Designing a minibinder against aspartate 1-decarboxylase

The target is aspartate 1-decarboxylase from Thermoactinomycetaceae, an enzyme that makes beta-alanine. Its site comprises a set of beta strands and a loop near the C-terminus.

Target sequence: MLHMTCKGKIHRARVTEANLDYVGSISIDEQLMEAASIRPFEMVQINGLRSAQTWQTYTIPAPYGSGEICVNGPPAHLFRVGDLVIILSVGFFTESDLERFQHRTVLVDEQNHLVDVKTYTRQSAHHIRGGEGK

Starting binder, 77 residues: RTLELEVTYFPDEDEDDDSLDNRLMRDFLQEMYDVGQELLDEILEEVDDDVSDAEIAAMLAQRITAYWMSQQGNFFQ

Structure prediction before any mutation:
Amino acid sequence: MLHMTCKGKIHRARVTEANLDYVGSISIDEQLMEAASIRPFEMVQINGLRSAQTWQTYTIPAPYGSGEICVNGPPAHLFRVGDLVIILSVGFFTESDLERFQHRTVLVDEQNHLVDVKTYTRQSAHHIRGGEGK
Amino acid sequence: RTLELEVTYFPDEDEDDDSLDNRLMRDFLQEMYDVGQELLDEILEEVDDDVSDAEIAAMLAQRITAYWMSQQGNFFQ
Repeated sequence: MLHMTCKGKIHRARVTEANLDYVGSISIDEQLMEAASIRPFEMVQINGLRSAQTWQTYTIPAPYGSGEICVNGPPAHLFRVGDLVIILSVGFFTESDLERFQHRTVLVDEQNHLVDVKTYTRQSAHHIRGGEGK
Repeated sequence: RTLELEVTYFPDEDEDDDSLDNRLMRDFLQEMYDVGQELLDEILEEVDDDVSDAEIAAMLAQRITAYWMSQQGNFFQ
């Protein structure tokens, strides 16, 4: 059995800046990245809650504790300052590696400052396997 | 040879299963599963029986990551 898992999530953070003049990336407060086990330059999925807009890009650390969530490059058209987003990181695990793993969901206030980190074990995990996903 | 892929995730317990938060997460992970399954099938056709499951997992992770990177910027196409 091979496992792909959502290893970390930043839940309902707000976009603080959108810049069209850069190569596609997302700058994220390093405190939030560390709390969610998201490494610099790692690929993430970004789900926008205003219009169900989605984007995949790599991370760049922003100043620790800044609350920065900056969308860079042409996909910035899909996001506005103040938009709520969910940022998801995916990891790949063998069965034995998964036993040592804890999922981390990072909760923030209205200024994107860290409020809490919820940890989850395999007992609360949901699964997608075999079939078309119905 | 049979080797299975499973996606695991943790929905927001404060939201309904049908909430936008959870639906977008499931839709993304369903796509990653579907792509991952296709790539796994390709890998299993290419490798000899003596390639370990750990090696196959590493190959799959690399190919899924490459697929994911190829999707960067698709919002403009």

The binder's first strand pairs with the target backbone from Leu2 to Cys6. The following loop touches target Tyr120 and His126, and two helices cover target residues including Met43, Leu88 and Phe92. All structures and binding outcomes here are computed, not measured.

Problem. What does Y33E do to the starting design?

Solution. It is predicted to be tolerated. In the binder's first helix, Tyr33 touches target Ile128 and Arg129 and hydrogen-bonds to the Gly130 backbone. Glutamate keeps only Arg129, forming a salt bridge as binder Glu6 loses its own. The starting design stays.

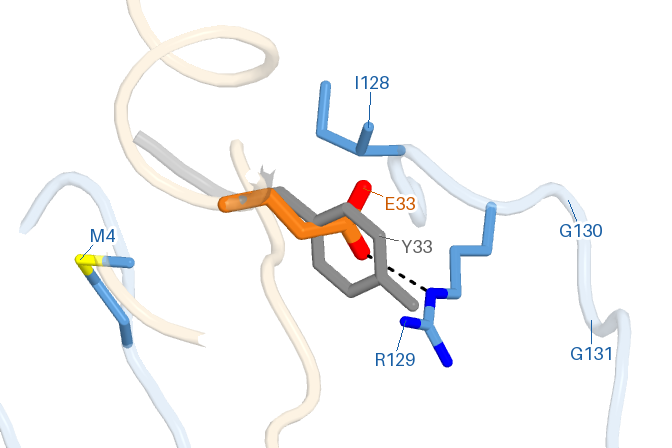
Y33E near target Ile128, Arg129 and Gly130, with the old side chain gray, the new one orange and target residues blue. Here and below, any dashes link polar atoms that lie close in one sampled model; only those that persist from model to model count as bonds in the text.

Problem. How does Y9F/G73N fare?

Solution. It ranks about the same and is set aside. Binder Phe9 keeps tyrosine's contacts with target His126, His127 and Ile128, suggesting that the hydroxyl is dispensable. Binder Asn73 finds no lasting partner.

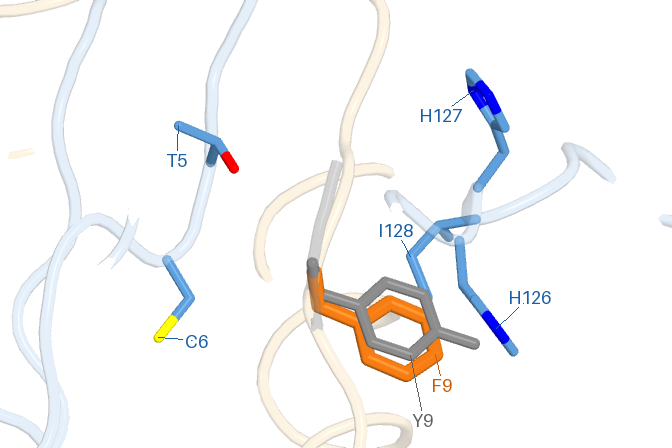
Y9F beside target His126, His127 and Ile128.

Problem. What follows from M25E, in the first helix?

Solution. The variant is a better predicted binder and becomes the best design so far. Like methionine, glutamate rests against target Leu88, but it adds a salt bridge to target Lys9. This charge pairing probably explains the gain, perhaps aided by a new backbone hydrogen bond from binder Phe10 to the same lysine.

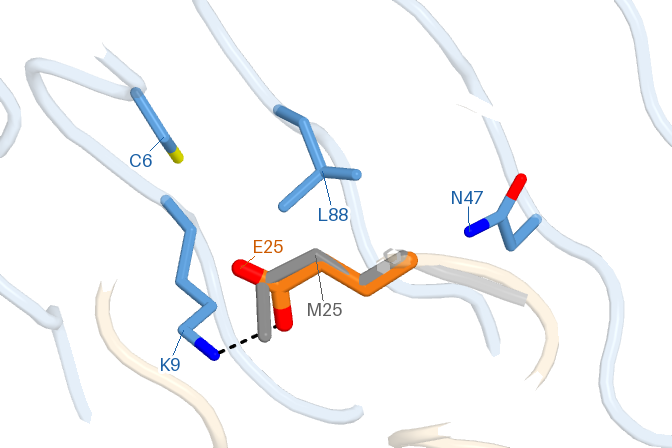
M25E with target Lys9 and Leu88.

Problem. With binder Glu25 in place, what does T8S/Q72G do?

Solution. The pair is predicted to be harmless, but is not kept. Serine preserves threonine's hydrogen bonds to target Met4, Thr5 and Cys6. Glycine gives up glutamine's packing and its hydrogen bond to target Thr57, apparently at little cost.

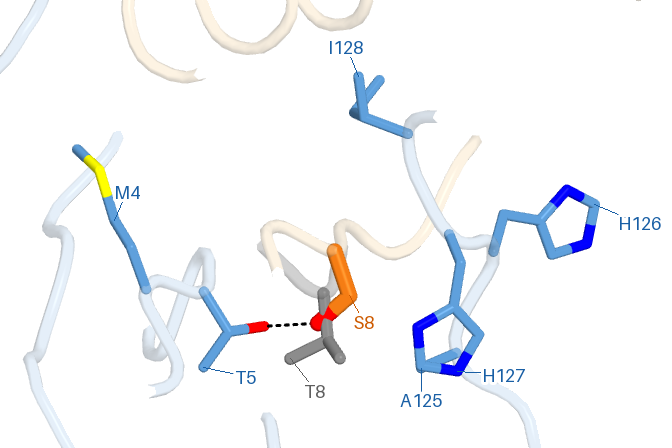
T8S near target Met4, Thr5 and His127.

Problem. And T8S alone?

Solution. The ranking holds level, and binder Thr8 stays. Either side chain offers a hydroxyl to target Thr5 and touches His127, so threonine's methyl group seems to add little.

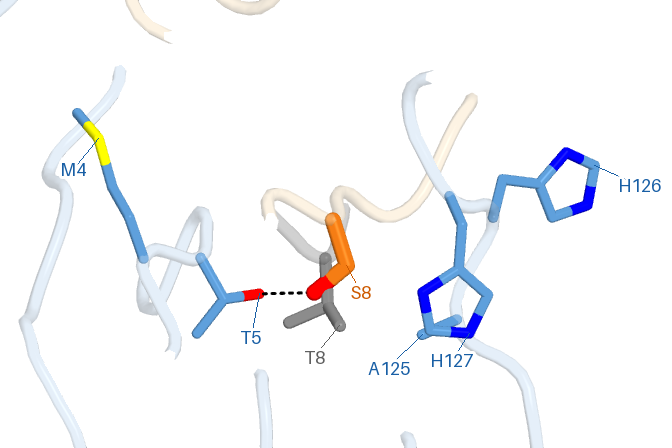
T8S beside target Thr5, Ala125 and His127.

Problem. What is the effect of E6L/E25R?

Solution. It is predicted to be severely damaging and is dropped. Beforehand, binder Glu6 and Glu25 form salt bridges with target Arg129 and Lys9, respectively. The variant cannot be placed reliably, so its contacts are unknown. Arginine may repel target Lys9, but neither change can be blamed alone.

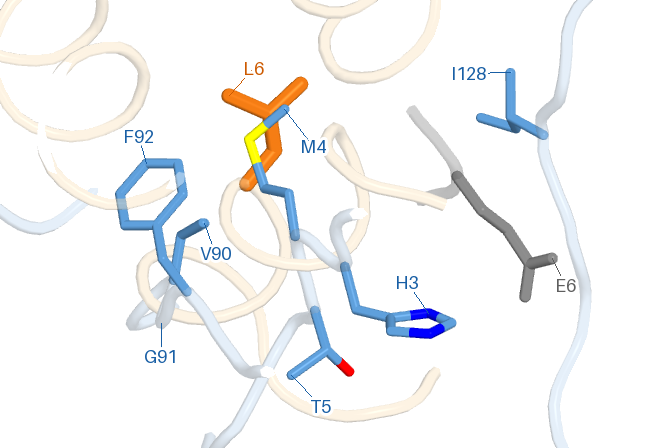
E6L overlaid on the earlier design's pose, near target His3, Met4 and Thr5.

Problem. How does F10H/W68G compare?

Solution. It ranks about equally and is not adopted. Histidine retains phenylalanine's contacts with target His103, Tyr120 and Ala125 and hydrogen-bonds to Ser124. Glycine loses tryptophan's packing against target Met43, Val44, Gln56 and Val90. The contacts do not explain why so large a loss is tolerated.

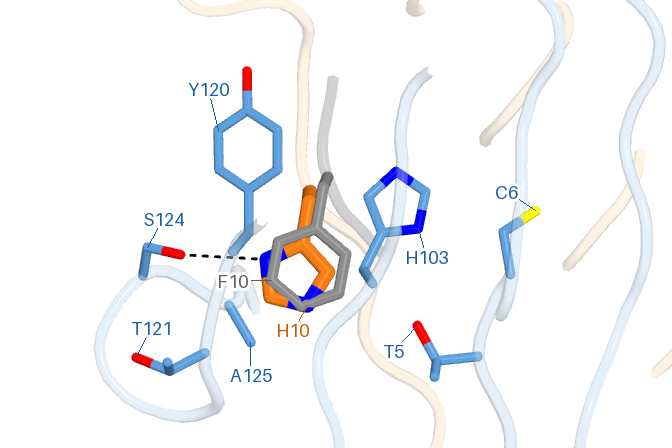
F10H among target His103, Tyr120 and Ser124.

Problem. Does F76Y, in the binder's tail, matter?

Solution. Predicted binding is essentially unchanged, and phenylalanine stays. It lies against target Val23 and Pro74, whereas tyrosine only grazes Thr54 and Leu78, so those tail contacts appear dispensable.

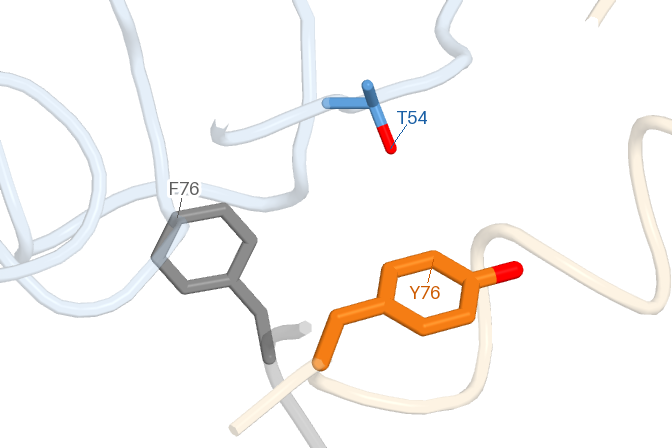
F76Y near target Thr54, with the old binder overlaid on the new pose.

Problem. What about Q30E, in the first helix?

Solution. This change is predicted to be neutral and is left out. The similarly shaped side chains both touch target Ile128, and the new charge gains no salt bridge.

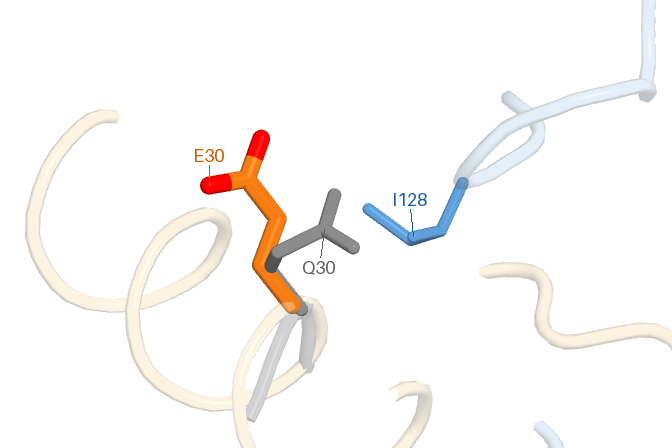
Q30E beside target Ile128.

Problem. What happens with E13Q?

Solution. The ranking is much the same, so binder Glu13 remains. This loop residue leans on target Tyr120 without a salt bridge, which may be why a neutral glutamine that merely brushes the ring serves equally well.

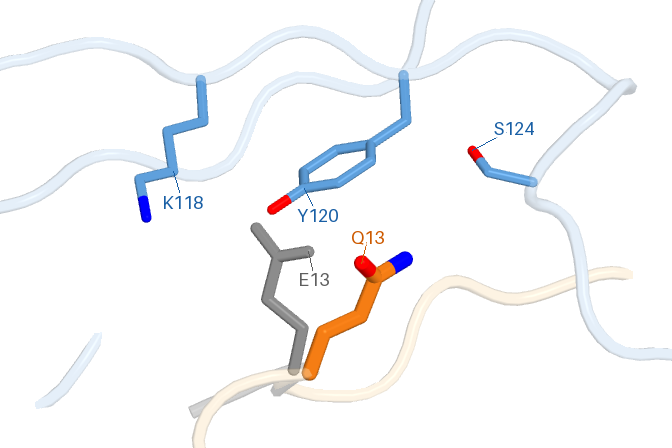
E13Q near target Lys118, Tyr120 and Ser124.

Problem. How does T8W/F76M fare?

Solution. It is predicted to boost binding, and both changes enter the best design so far. Threonine's packing is limited to target His127. Tryptophan also reaches target His3, Thr5, Leu98, Phe101, Arg122 and Ala125, and hydrogen-bonds to His3. Binder Met76 loses phenylalanine's contacts and makes no stable replacements. The broad indole ring is the likelier cause, though this variant alone cannot separate the changes.

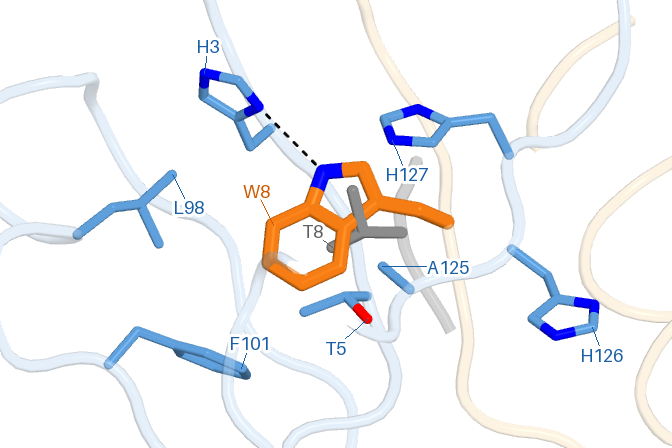
T8W among target His3, Leu98, Phe101 and His127.

Problem. What does W8S do while binder Met76 remains?

Solution. It ranks worse, so tryptophan stays. Serine maintains the strand pairing but loses target His3, Leu98, Phe101, Arg122 and Ala125. Since serine earlier matches threonine, this points to binder Trp8 as the source of the preceding gain.

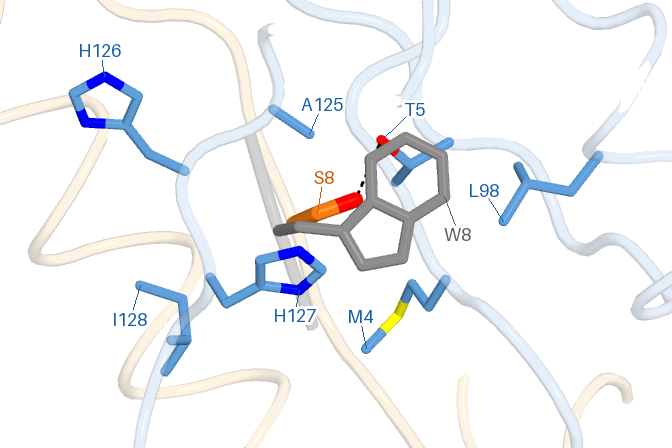
W8S with target Thr5, Leu98 and Ala125.

Problem. What comes of W68M, in the second helix?

Solution. It is predicted to be tolerated, but is not carried forward. Methionine still covers target Met43, Val44 and Gln56 while losing Val90 and the hydrogen bond to Gln45. A large ring seems unnecessary here.

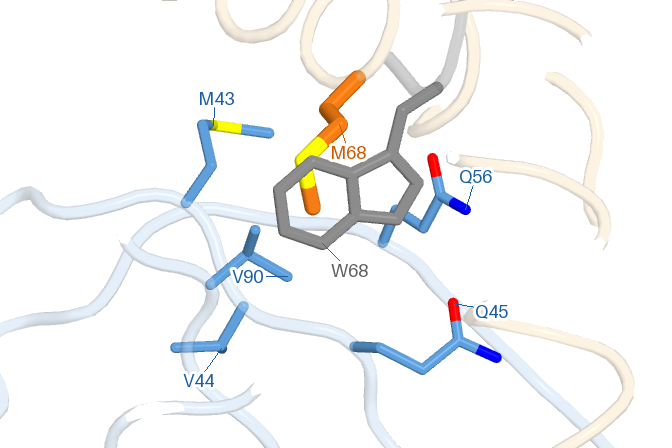
W68M against target Met43, Gln45 and Gln56.

Problem. Does N74I shift the ranking?

Solution. Not appreciably, and it is set aside. Asparagine in the binder's tail only skims target Thr54, and isoleucine finds no steady surface to bury against.

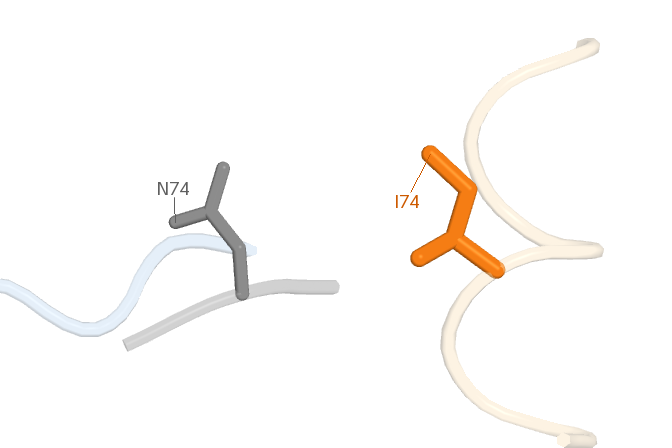
N74I with the old binder overlaid on the new pose and no target residue close enough to draw.

Problem. How does E4D compare?

Solution. The shorter side chain is predicted to be harmless, though it is not kept. Both residues touch target Met1 and pair with Leu2 through the backbone, an interaction that need not depend on side-chain length.

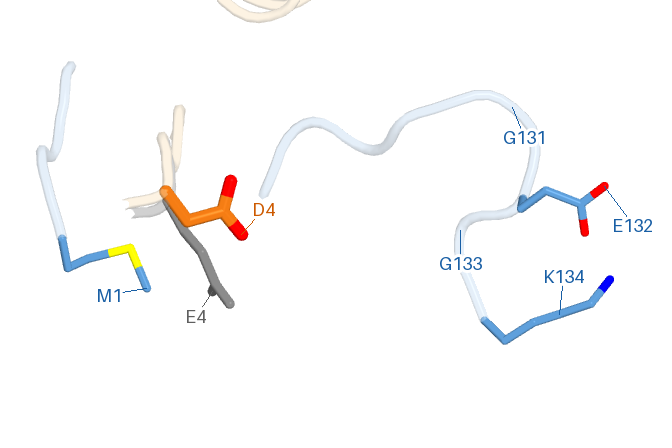
E4D near target Met1 and Gly131 to Lys134.

Problem. What is the effect of N74S?

Solution. The variant ranks alongside the best design so far, which stays. Serine turns a glancing contact with target Thr54 into a backbone hydrogen bond, apparently too little to matter.

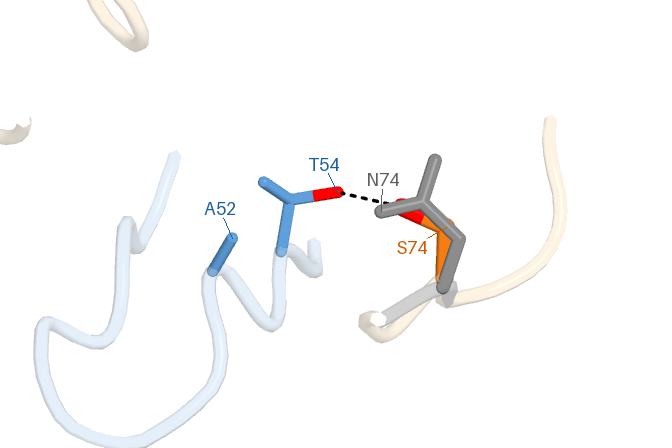
N74S near target Ala52 and Thr54.

Problem. What does T65I do in the second helix?

Solution. It is predicted to be neutral and is not adopted. Nonpolar isoleucine settles against target Phe92, which threonine hardly reaches, yet the added contact brings no clear advantage.

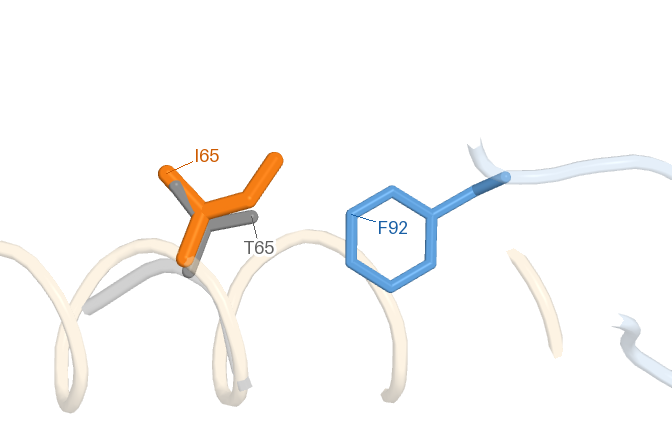
T65I beside target Phe92.

Problem. How does W8S/Q71K fare?

Solution. This variant is a poorer predicted binder and is dropped. Serine again gives up target Leu98, Phe101 and their neighbors, while lysine replaces glutamine's backbone hydrogen bond to target Gln56 with packing. W8S alone also ranks worse, so lysine need not be at fault.

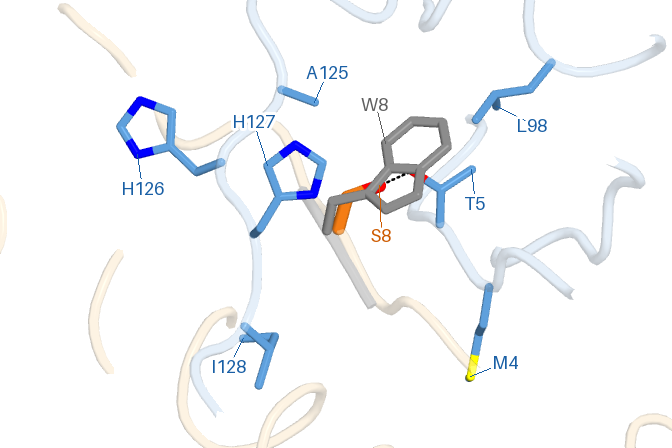
W8S near target Thr5, Leu98 and His127.

Problem. What happens with W8L?

Solution. It is predicted to diminish binding, and tryptophan stays. Leucine reaches target His3, Leu98, Ala125 and His127, but misses Thr5, Phe101, Arg122 and the hydrogen bond to His3. Being hydrophobic appears insufficient without tryptophan's reach or polar group.

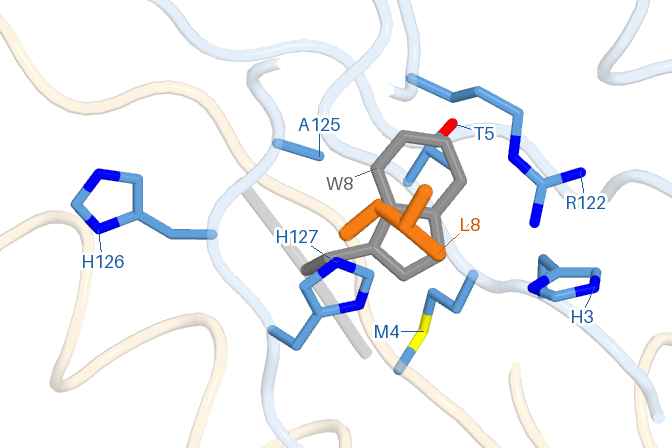
W8L among target His3, Arg122 and His127.

The best design overall is M25E/T8W/F76M, which ranks far better than the start and has a confidently predicted interface.

Final sequence: RTLELEVWYFPDEDEDDDSLDNRLERDFLQEMYDVGQELLDEILEEVDDDVSDAEIAAMLAQRITAYWMSQQGNFMQ

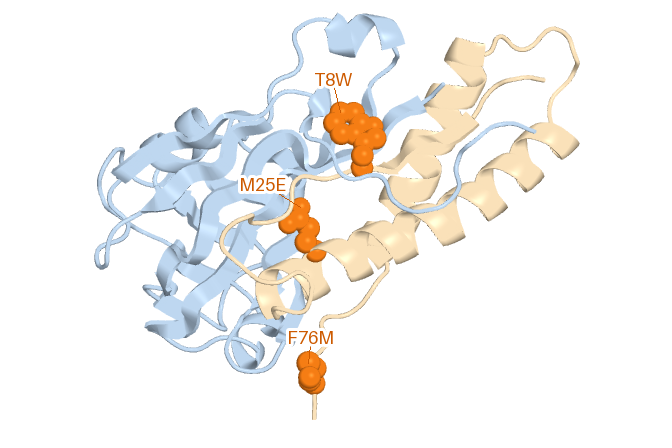
The final complex, with the target pale blue, the binder pale orange and side chains changed from the start as orange spheres.

The predictions favor a binder strand paired with the target's N-terminal strand, with tryptophan at binder position 8 reaching target His3, Leu98 and Phe101. At binder position 25 they favor glutamate, facing target Lys9. Around these, the modelled interface rests on binder Phe10 against target Tyr120, binder Asp21 paired with target Arg12, and nonpolar helix residues such as binder Phe28 and Ile64, though none of these is changed in isolation.

Binder positions 4, 9, 13, 30, 33, 65 and 68 and the tail at 72 to 76 accept the changes tried without clear predicted benefit. The predictions argue against replacing binder Trp8 with serine or leucine, and strongly against combining leucine at position 6 with arginine at 25.